Nanobody design against a bacterial DUF4304 domain-containing protein

A tryptophan on a loop, surrounded by aspartates, was the most distinctive residue of the site on this target, a bacterial DUF4304 domain-containing protein. The binder was a 114-residue nanobody. Nothing was tested at the bench: all structures and effects on binding were model predictions.

Target sequence: MSPKLAIPPEVRAEVERKIAEFNRKHLRGRAAYTARFRGRYVYVGREVAYDSPAPIFRLTYNGAMDNWDFAIYKYTSERYDPDEWFFPGAGKVDGTVEGALQAGLMAYPI

Starting nanobody: QVQLVESGGGLVQAEGSLRLSCLVSGDLFSIGPVGWYRQAPGKQREFVARIASNGRTSYADSVRGRFTISKDNSKKTLYLQMGSLQPEDTAVYYCRLGWGDRYWGQGTQVTVSS

Predicted structure:
């Protein structure tokens, strides 16, 4: 049996709160980050107008709010690539949700 | 190509200290996070500590307050200062570059005797 850390409900709520705060402070109605939770993953996309969210990045839960792993979405391969480092904003990835949101905005500006 | 080489492991008595180093070849060291993981016999590999390129650190609860992660970008070297060592800290310690599975070191053994 391979153990997987499912995202606890309180962690999910905290991720959603951080995303909502980022949307309010930094996006201000121009777009909105959204999240889908699946197992230990958070798939973060960004809505523009009424279209489905465009994928931006994925987070992987490792047991703490300050130790998330990160994978940027690559449109050329249509995959999240945790070994891709050469995108604007990679230096913002610091294990936090806020750092990932900043990295996603730099990699895929509005 | 990126290679990661750990050093500084060994045998130490309980309550002792040890400093691990990880030399990282290549240009990626200063771009992404670097960290330490450990694996005790019969256990899964577990997170120990990570330092991001902006200097933000994160620690597993089991080592917080006893271990200090740091890095030197000019030497491309990651460090782990381990204090107040206990037998439960006995493990192979691995350094890791980034947030994927591609860049791991070979590991260095730390053994803490009572």
């Amino acid at each position: 049996m391979s153990p997987k850390l499912a995202i606890p409900p309180e962690v999910r709520a905290e991720v959603e709160r951080k995303i909502a705060e980022f949307n309010r402070k930094h996006l201000r109605g121009r777009a909105a980050y959204t999240a889908r939770f699946r197992g230990r993953y958070v798939y973060v996309g960004r809505e523009v107008a009424y279209d489905s969210p465009a994928p931006i990045f994925r987070l992987t839960y490792n047991g703490a709010m300050d130790n998330w792993d990160f994978a940027i979405y690559k449109y050329t391969s249509e995959r999240y690539d945790p070994d891709e480092w050469f995108f604007p904003g990679a230096g913002k990835v610091d294990g936090t949700v806020e750092g990932a949101l900043q990295a996603g905005l730099m990699a895929y500006p509005i | 190509q990126v290679q990661l080489v750990e050093s500084g492991g060994g045998l130490v008595q309980a309550e002792g200290s040890l400093r691990l180093s990880c030399l990282v070849s290549g240009d990626l060291f200063s771009i992404g996070p670097v960290g330490w993981y450990r694996q005790a016999p019969g256990k899964q590999r577990e997170f120990v500590a990570r330092i991001a390129s902006n200097g933000r650190t994160s620690y597993a609860d089991s080592v917080r307050g006893r271990f200090t992660i740091s890095k030197d970008n000019s030497k491309k070297t990651l460090y782990l200062q381990m204090g107040s060592l206990q037998p439960e800290d006995t493990a192979v310690y691995y350094c890791r570059l980034g947030w994927g599975d591609r860049y791991w070191g070979q590991g260095t053994q730390v053994t803490v005797s009572s």

Residues are numbered sequentially along each chain, not by an antibody scheme. At the start, the binder's CDR1 lay against that tryptophan, target Trp85, and its neighbor Phe86. CDR2 faced target Asp66 to Asp69 and Gly91 to Thr96, while CDR3 spanned target Asp69, Phe70, Pro82, Asp83 and Trp85. Each step mutated the working design, meaning the best so far, and was compared with it.

Step 1. With p.Arg96Lys in CDR3, computed binding went down sharply. The arginine had formed a salt bridge with target Asp69, whereas lysine, despite its matching charge, found no steady partner. Hydrogen bonds from binder Ser58 to target Asp66 and from binder Trp99 to the target Phe70 backbone also disappeared. In this setting, arginine's longer reach and broad charged tip probably steadied the surrounding interface.

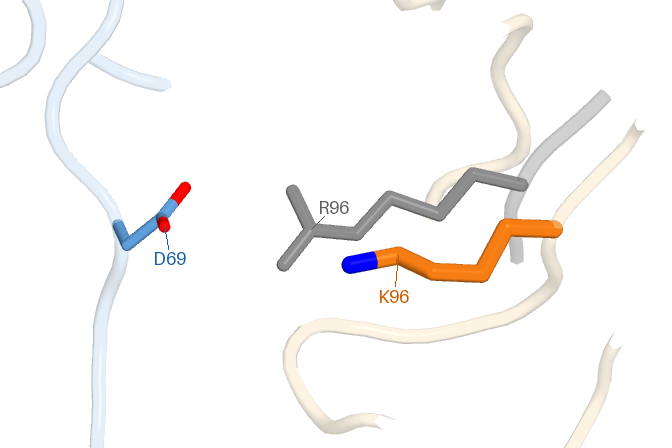
The p.Arg96Lys mutation near target Asp69, with the old side chain in gray, the new one in orange and target residues in blue. These views use one predicted model apiece and draw its polar contacts as dashes; a bond that most other predictions lack is treated as absent in the text.

Step 2. The CDR2 mutations p.Arg50Tyr, p.Arg56Gln and p.Ser58Asn were far inferior by the score, and the model could not place the variant reliably. Binder Arg50 had made a salt bridge with target Asp69 and hydrogen bonds to Asn67 and the Trp68 backbone. Binder Arg56 had rested on target Asp94 and Thr96, and binder Ser58 had hydrogen-bonded to target Asp66. Removing two positive charges opposite an acidic surface was a plausible cause, though no mutation was isolated.

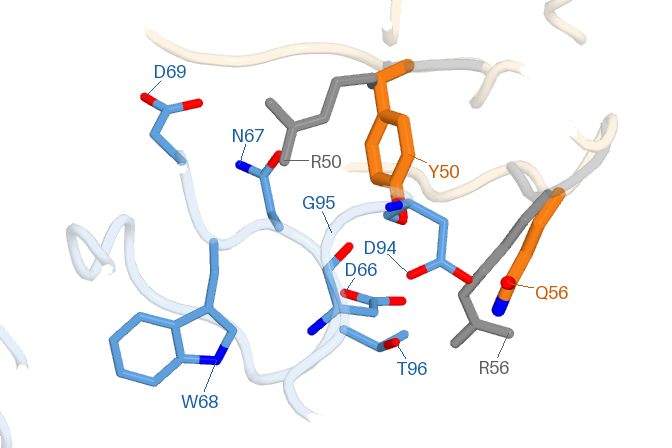
The p.Arg50Tyr and p.Arg56Gln mutations laid onto the earlier pose, near target Asn67, Asp69, Asp94 and Thr96.

Step 3. In CDR3, p.Gly100Val was expected to hurt badly. The glycine had only grazed target Pro82 and Asp83, and the valine variant had no dependable docked position. Glycine permits tight approaches and backbone angles that a branched residue resists, so the loss may have come from crowding or an altered loop shape.

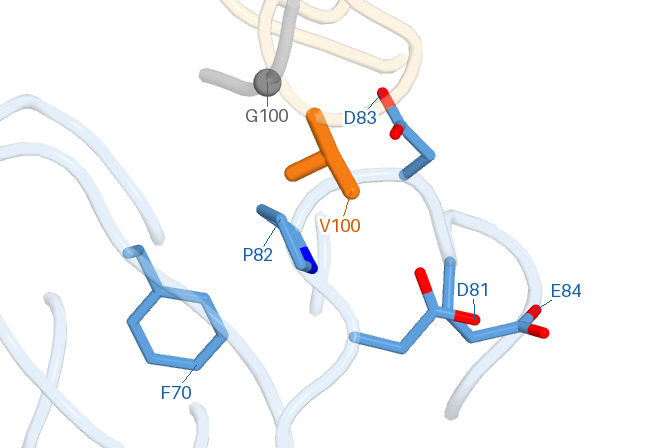
The p.Gly100Val mutation laid onto the earlier pose, near target Pro82 and Asp83.

Step 4. Combining p.Ser58Thr in CDR2 with p.Arg96Lys and p.Trp99Asn in CDR3 made computed binding go up. Binder Thr58 hydrogen-bonded to the target Asp66 backbone and touched Asn67, while binder Lys96 again lacked a partner. The binder's tryptophan had covered target Asp69, Phe70, Pro82, Phe87 and Val93. The smaller asparagine lay against target Asp69 and Trp85 and still hydrogen-bonded to the backbones of Phe70 and Pro82. Binder Gly100 gained a backbone hydrogen bond to target Asp83, and binder Ile31 and Pro33 reached target Phe86 and Trp85 respectively, although binder Leu97 and Tyr103 left Trp85. The loops seemed to have resettled in a way that tolerated Lys96. All three mutations entered the working design.

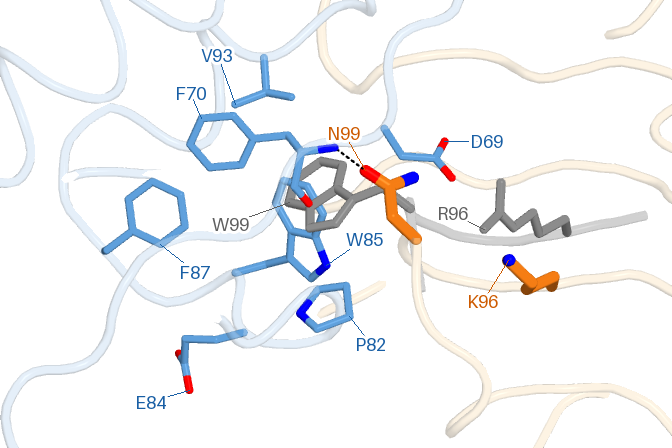
The p.Trp99Asn and p.Arg96Lys mutations near target Asp69, Phe70, Pro82 and Trp85.

Step 5. Together, p.Leu28Phe in CDR1 and p.Asn54Lys and p.Arg56Asn in CDR2 sent computed binding steeply down, leaving the pose uncertain. Binder Leu28 had leaned on target Phe86, binder Asn54 had skimmed target Gly91 and Asp94, and binder Arg56 had covered target Asp94 and Thr96. Added bulk or the relocated positive charge could have been responsible, but these effects could not be separated.

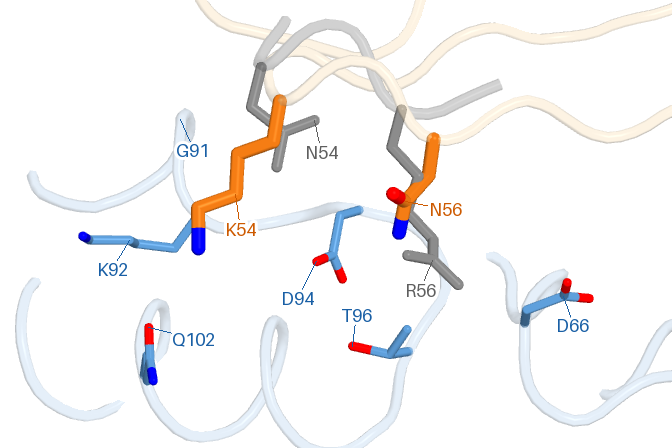
The p.Arg56Asn and p.Asn54Lys mutations near target Gly91, Asp94 and Thr96.

Step 6. The mutations p.Ile31Leu in CDR1 and p.Leu97Val and p.Asp101Glu in CDR3 left computed binding about level. Binder Leu31 met target Trp85 and Phe86 as isoleucine had. Binder Val97 kept a faint contact with target Asp83 but not Trp85, and the backbone of binder Glu101 retained the hydrogen bond to Asp83. Similar chemistry apparently did similar work, and the working design stayed unchanged.

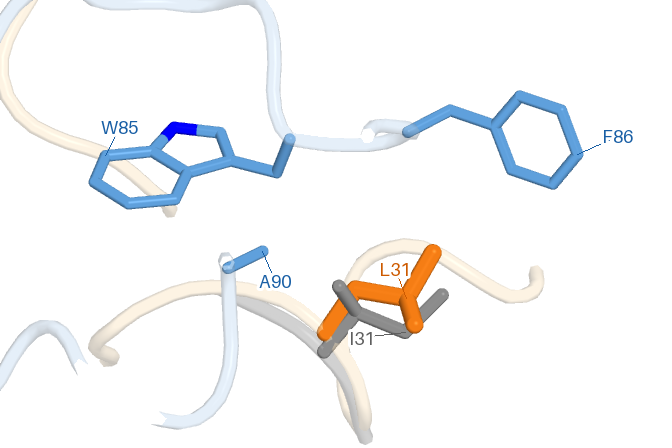
The p.Ile31Leu mutation near target Trp85, Phe86 and Ala90.

Step 7. The CDR3 reversion p.Asn99Trp was far inferior by the score. The large ring lay against target Asp69, Phe70 and Val93 to Gly95, giving up asparagine's contact with Trp85 and its hydrogen bonds to Phe70 and Pro82. Binder Gly100 switched its backbone hydrogen bond from target Asp83 to Pro82, and binder Tyr103 lost touch with Asp83. Alongside binder Thr58 and Lys96, tryptophan appeared to displace the loop, which suggested that replacing it had mattered in step 4.

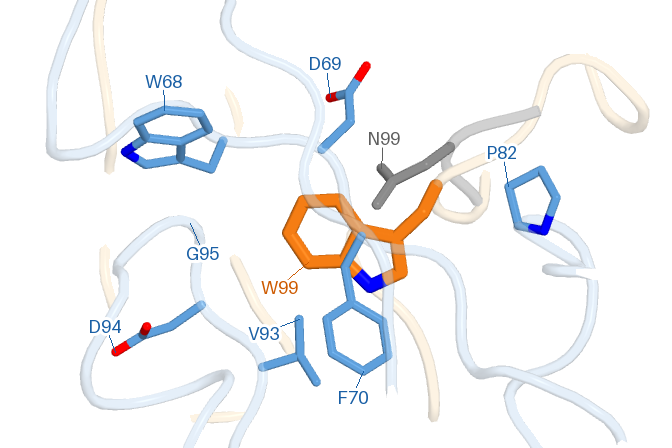
The p.Asn99Trp mutation near target Asp69, Phe70, Val93 and Asp94.

Step 8. Introducing p.Leu28Tyr in CDR1, p.Asn54Lys in CDR2 and p.Arg102Tyr in CDR3 was expected to hurt greatly, and no trustworthy complex emerged. Binder Arg102 had lain against target Asp83 and hydrogen-bonded to it through its backbone; tyrosine removed a positive charge beside that acid. As in step 5, the variant also had a ring opposite target Phe86 and a lysine near target Asp94, so the cause remained open.

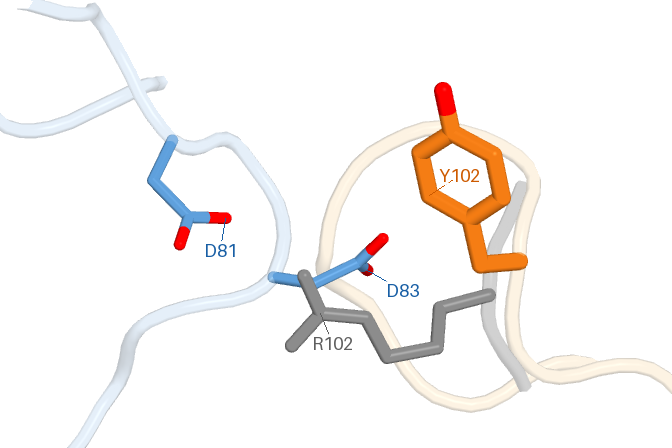
The p.Arg102Tyr mutation laid onto the earlier pose, near target Asp81 and Asp83.

Step 9. Computed binding went far down with p.Ser53Ala in CDR2 and p.Gly98Phe and p.Gly100Lys in CDR3, and the model could not settle on a pose. Binder Ser53 had brushed target Ala90 and Gly91. Binder Gly98 had sat lightly against target Pro82, Asp83 and Trp85, and binder Gly100 had bonded to Asp83 through its backbone. Large side chains in place of both glycines probably distorted the loop, consistent with step 3.

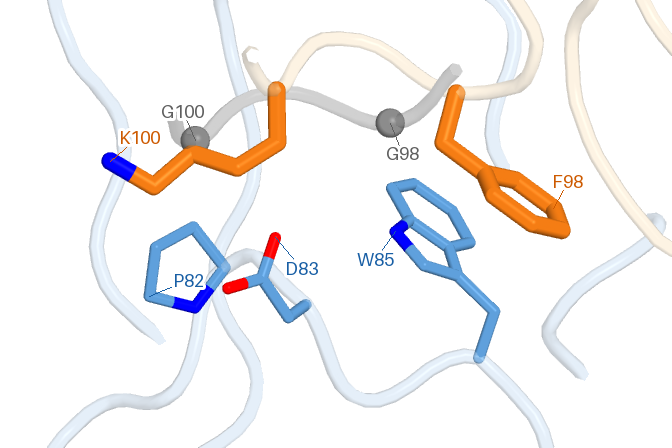
The p.Gly100Lys and p.Gly98Phe mutations near target Pro82, Asp83 and Trp85.

Step 10. The variant carrying p.Ile31Met in CDR1, p.Arg56Lys in CDR2 and p.Arg102Gln in CDR3 was much inferior by the score. Its placement was too uncertain to read contacts. A flexible methionine replaced the branched side chain facing target Trp85 and Phe86, and the arginines beside target Asp94 and Asp83 were both gone. Weaker pairing with those acids was one possible explanation.

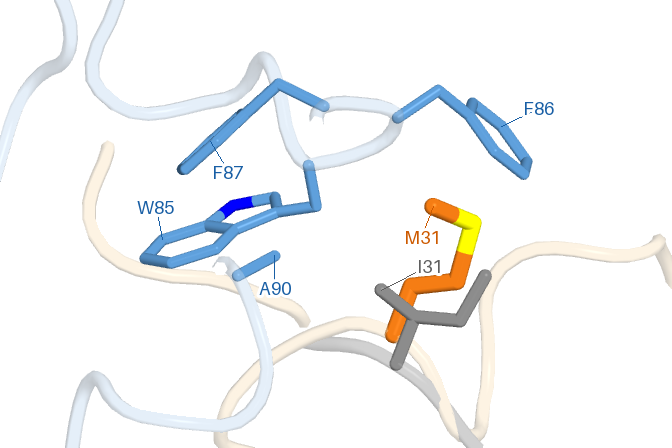
The p.Ile31Met mutation laid onto the earlier pose, near target Trp85 and Phe86.

Step 11. With p.Asn54Thr in CDR2 and p.Gly98Pro and p.Asp101Gln in CDR3, computed binding dropped a long way, and the docking was again unresolved. Binder Asn54 had made only light contact near target Asp94, and binder Asp101 had engaged target Asp83 through its backbone. Proline restricts the backbone and lacks an amide hydrogen, making it a likely but unproven source of trouble in the loop facing Asp83.

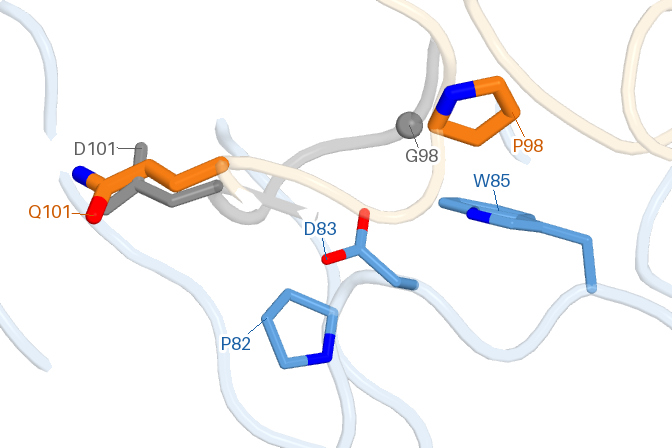
The p.Gly98Pro and p.Asp101Gln mutations laid onto the earlier pose, near target Pro82, Asp83 and Trp85.

Step 12. In CDR3, p.Asn99Phe was expected to help, and it joined the working design. Phenylalanine gave up the hydrogen bond to the target Phe70 backbone but nestled against that residue, retaining the contacts with Asp69 and Trp85 and the backbone bond to Pro82. Binder Leu28 and Leu97 also settled against target Trp85, and binder Thr58 against target Asp66. A single ring seemed to fill the space between the target's aromatics better than asparagine, without the displacement seen with tryptophan.

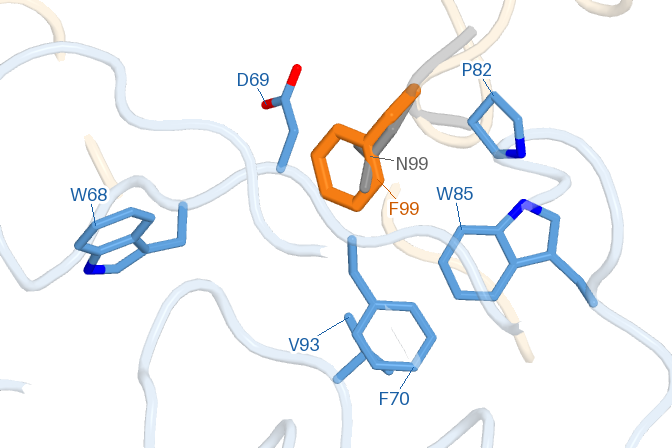
The p.Asn99Phe mutation near target Asp69, Phe70, Pro82 and Trp85.

Step 13. The mutations p.Ala52Ile and p.Asn54Asp in CDR2, with p.Arg102Asn in CDR3, were expected to hurt considerably. Binder Asn54 had by then been hydrogen-bonding to target Asp94; aspartate made no steady contact, plausibly because the two acids repelled each other. Binder Ile52 still touched target Asp94, but binder Arg56 lost target Thr96 and binder Thr58 lost target Asp66. Binder Asn102 gained a hydrogen bond to target Asp83, so the visible damage lay mainly in CDR2.

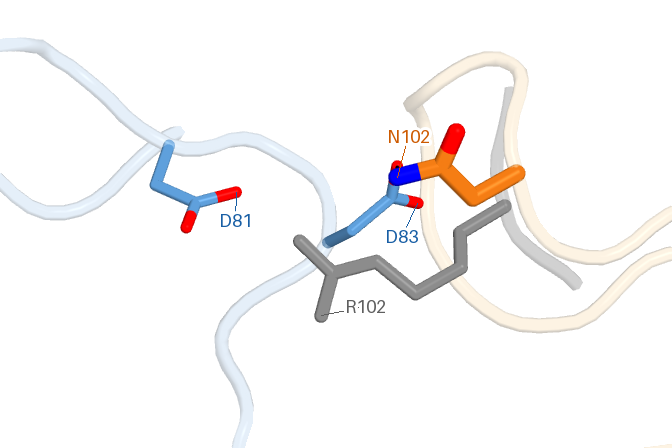
The p.Arg102Asn mutation near target Asp81 and Asp83.

Step 14. On its own, p.Arg56Leu in CDR2 made computed binding go down. Leucine still touched target Asp94 but no longer reached Thr96, and binder Leu28 slipped off target Trp85. This suggested that arginine's length and positive charge suited the acidic patch better than a shorter hydrocarbon.

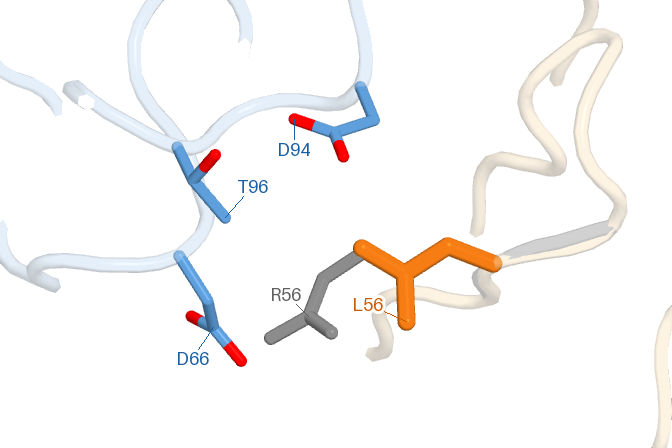
The p.Arg56Leu mutation near target Asp66, Asp94 and Thr96.

Step 15. The combination of p.Gly32Val in CDR1, p.Ser53Gly in CDR2 and p.Asp101Asn in CDR3 was superior by the score and became the working design. Binder Val32 pressed against target Trp85, which glycine had only skimmed, and binder Ile31 and Pro33 reached target Ala90 and Val93 respectively. Binder Asn101 kept the backbone bond to target Asp83 while shedding a negative charge beside it. Binder Gly53 lost serine's hydrogen bond to the target Gly91 backbone, binder Leu97 left target Trp85, and binder Phe99 lost its backbone bond to target Pro82. Better nonpolar contact and less repulsion may have outweighed those losses, though no single mutation could be credited.

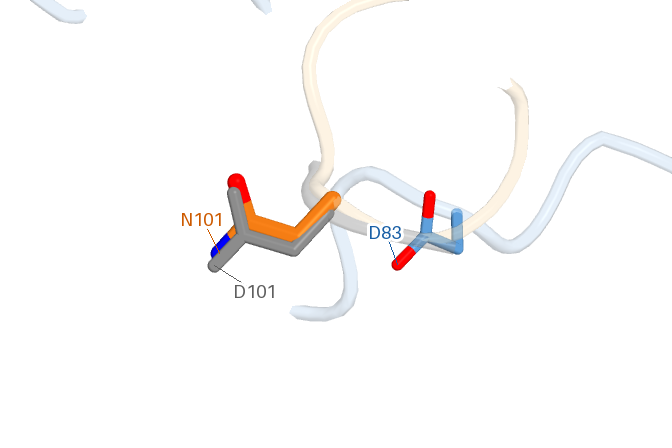
The p.Asp101Asn mutation near target Asp83.

Step 16. With p.Phe99Trp in CDR3, computed binding went down heavily. Tryptophan still met target Phe70 and Trp85, but traded Asp69 for Val93. Binder Pro33 lost target Trp85 and Val93, and binder Ile31 lost target Ala90. The larger ring appeared to intrude on space that CDR1 had occupied.

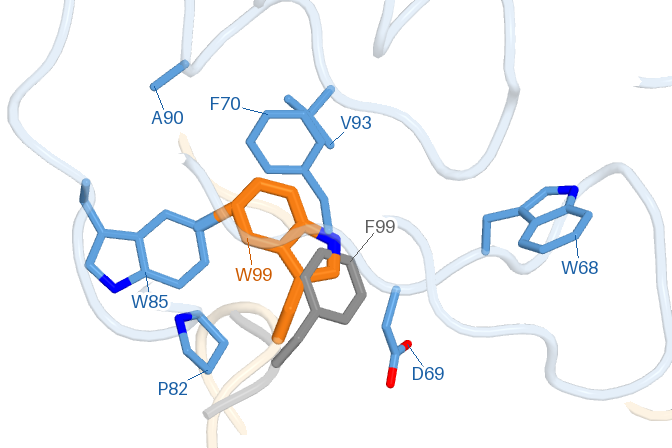
The p.Phe99Trp mutation near target Asp69, Phe70, Trp85 and Val93.

The best design overall came from step 15. It was far superior to the start by the score, with a confidently modelled interface, and carried p.Gly32Val, p.Ser53Gly, p.Ser58Thr, p.Arg96Lys, p.Trp99Phe and p.Asp101Asn.

Final nanobody: QVQLVESGGGLVQAEGSLRLSCLVSGDLFSIVPVGWYRQAPGKQREFVARIAGNGRTTYADSVRGRFTISKDNSKKTLYLQMGSLQPEDTAVYYCKLGFGNRYWGQGTQVTVSS

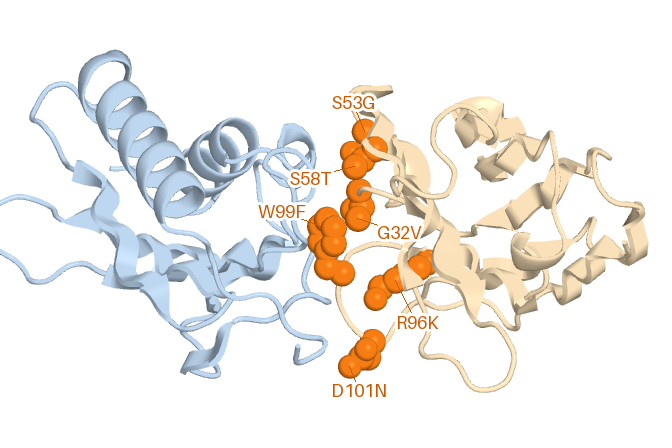
The whole final complex, with the target in pale blue, the binder in pale orange and side chains that differ from the start as orange spheres.

The predictions favored a nonpolar center bordered by partners for the target's aspartates. Binder Leu28, Val32, Pro33 and Phe99 gathered around target Trp85, with binder Ile31 against target Ala90. Position 99 gave the clearest preference: in designs carrying Thr58 and Lys96, phenylalanine was superior to asparagine by the score, and tryptophan was far inferior to both.

Along CDR2, the favored design had binder Arg50 and Arg56 in salt bridges with target Asp69 and Asp94 respectively. Neutral hydrogen-bonding residues completed that edge, with binder Asn54 at target Asp94 and binder Thr58 at the target Asp66 backbone. In CDR3, the backbone of binder Gly100, Asn101 and Arg102 held target Pro82 and Asp83.

Single mutations argued against valine at binder position 100, leucine at 56, and lysine at 96 when introduced alone into the starting design. Grouped mutations gave weaker grounds for avoiding replacement of binder Gly98 or Arg50, an aromatic ring at 28, or a charge at 54.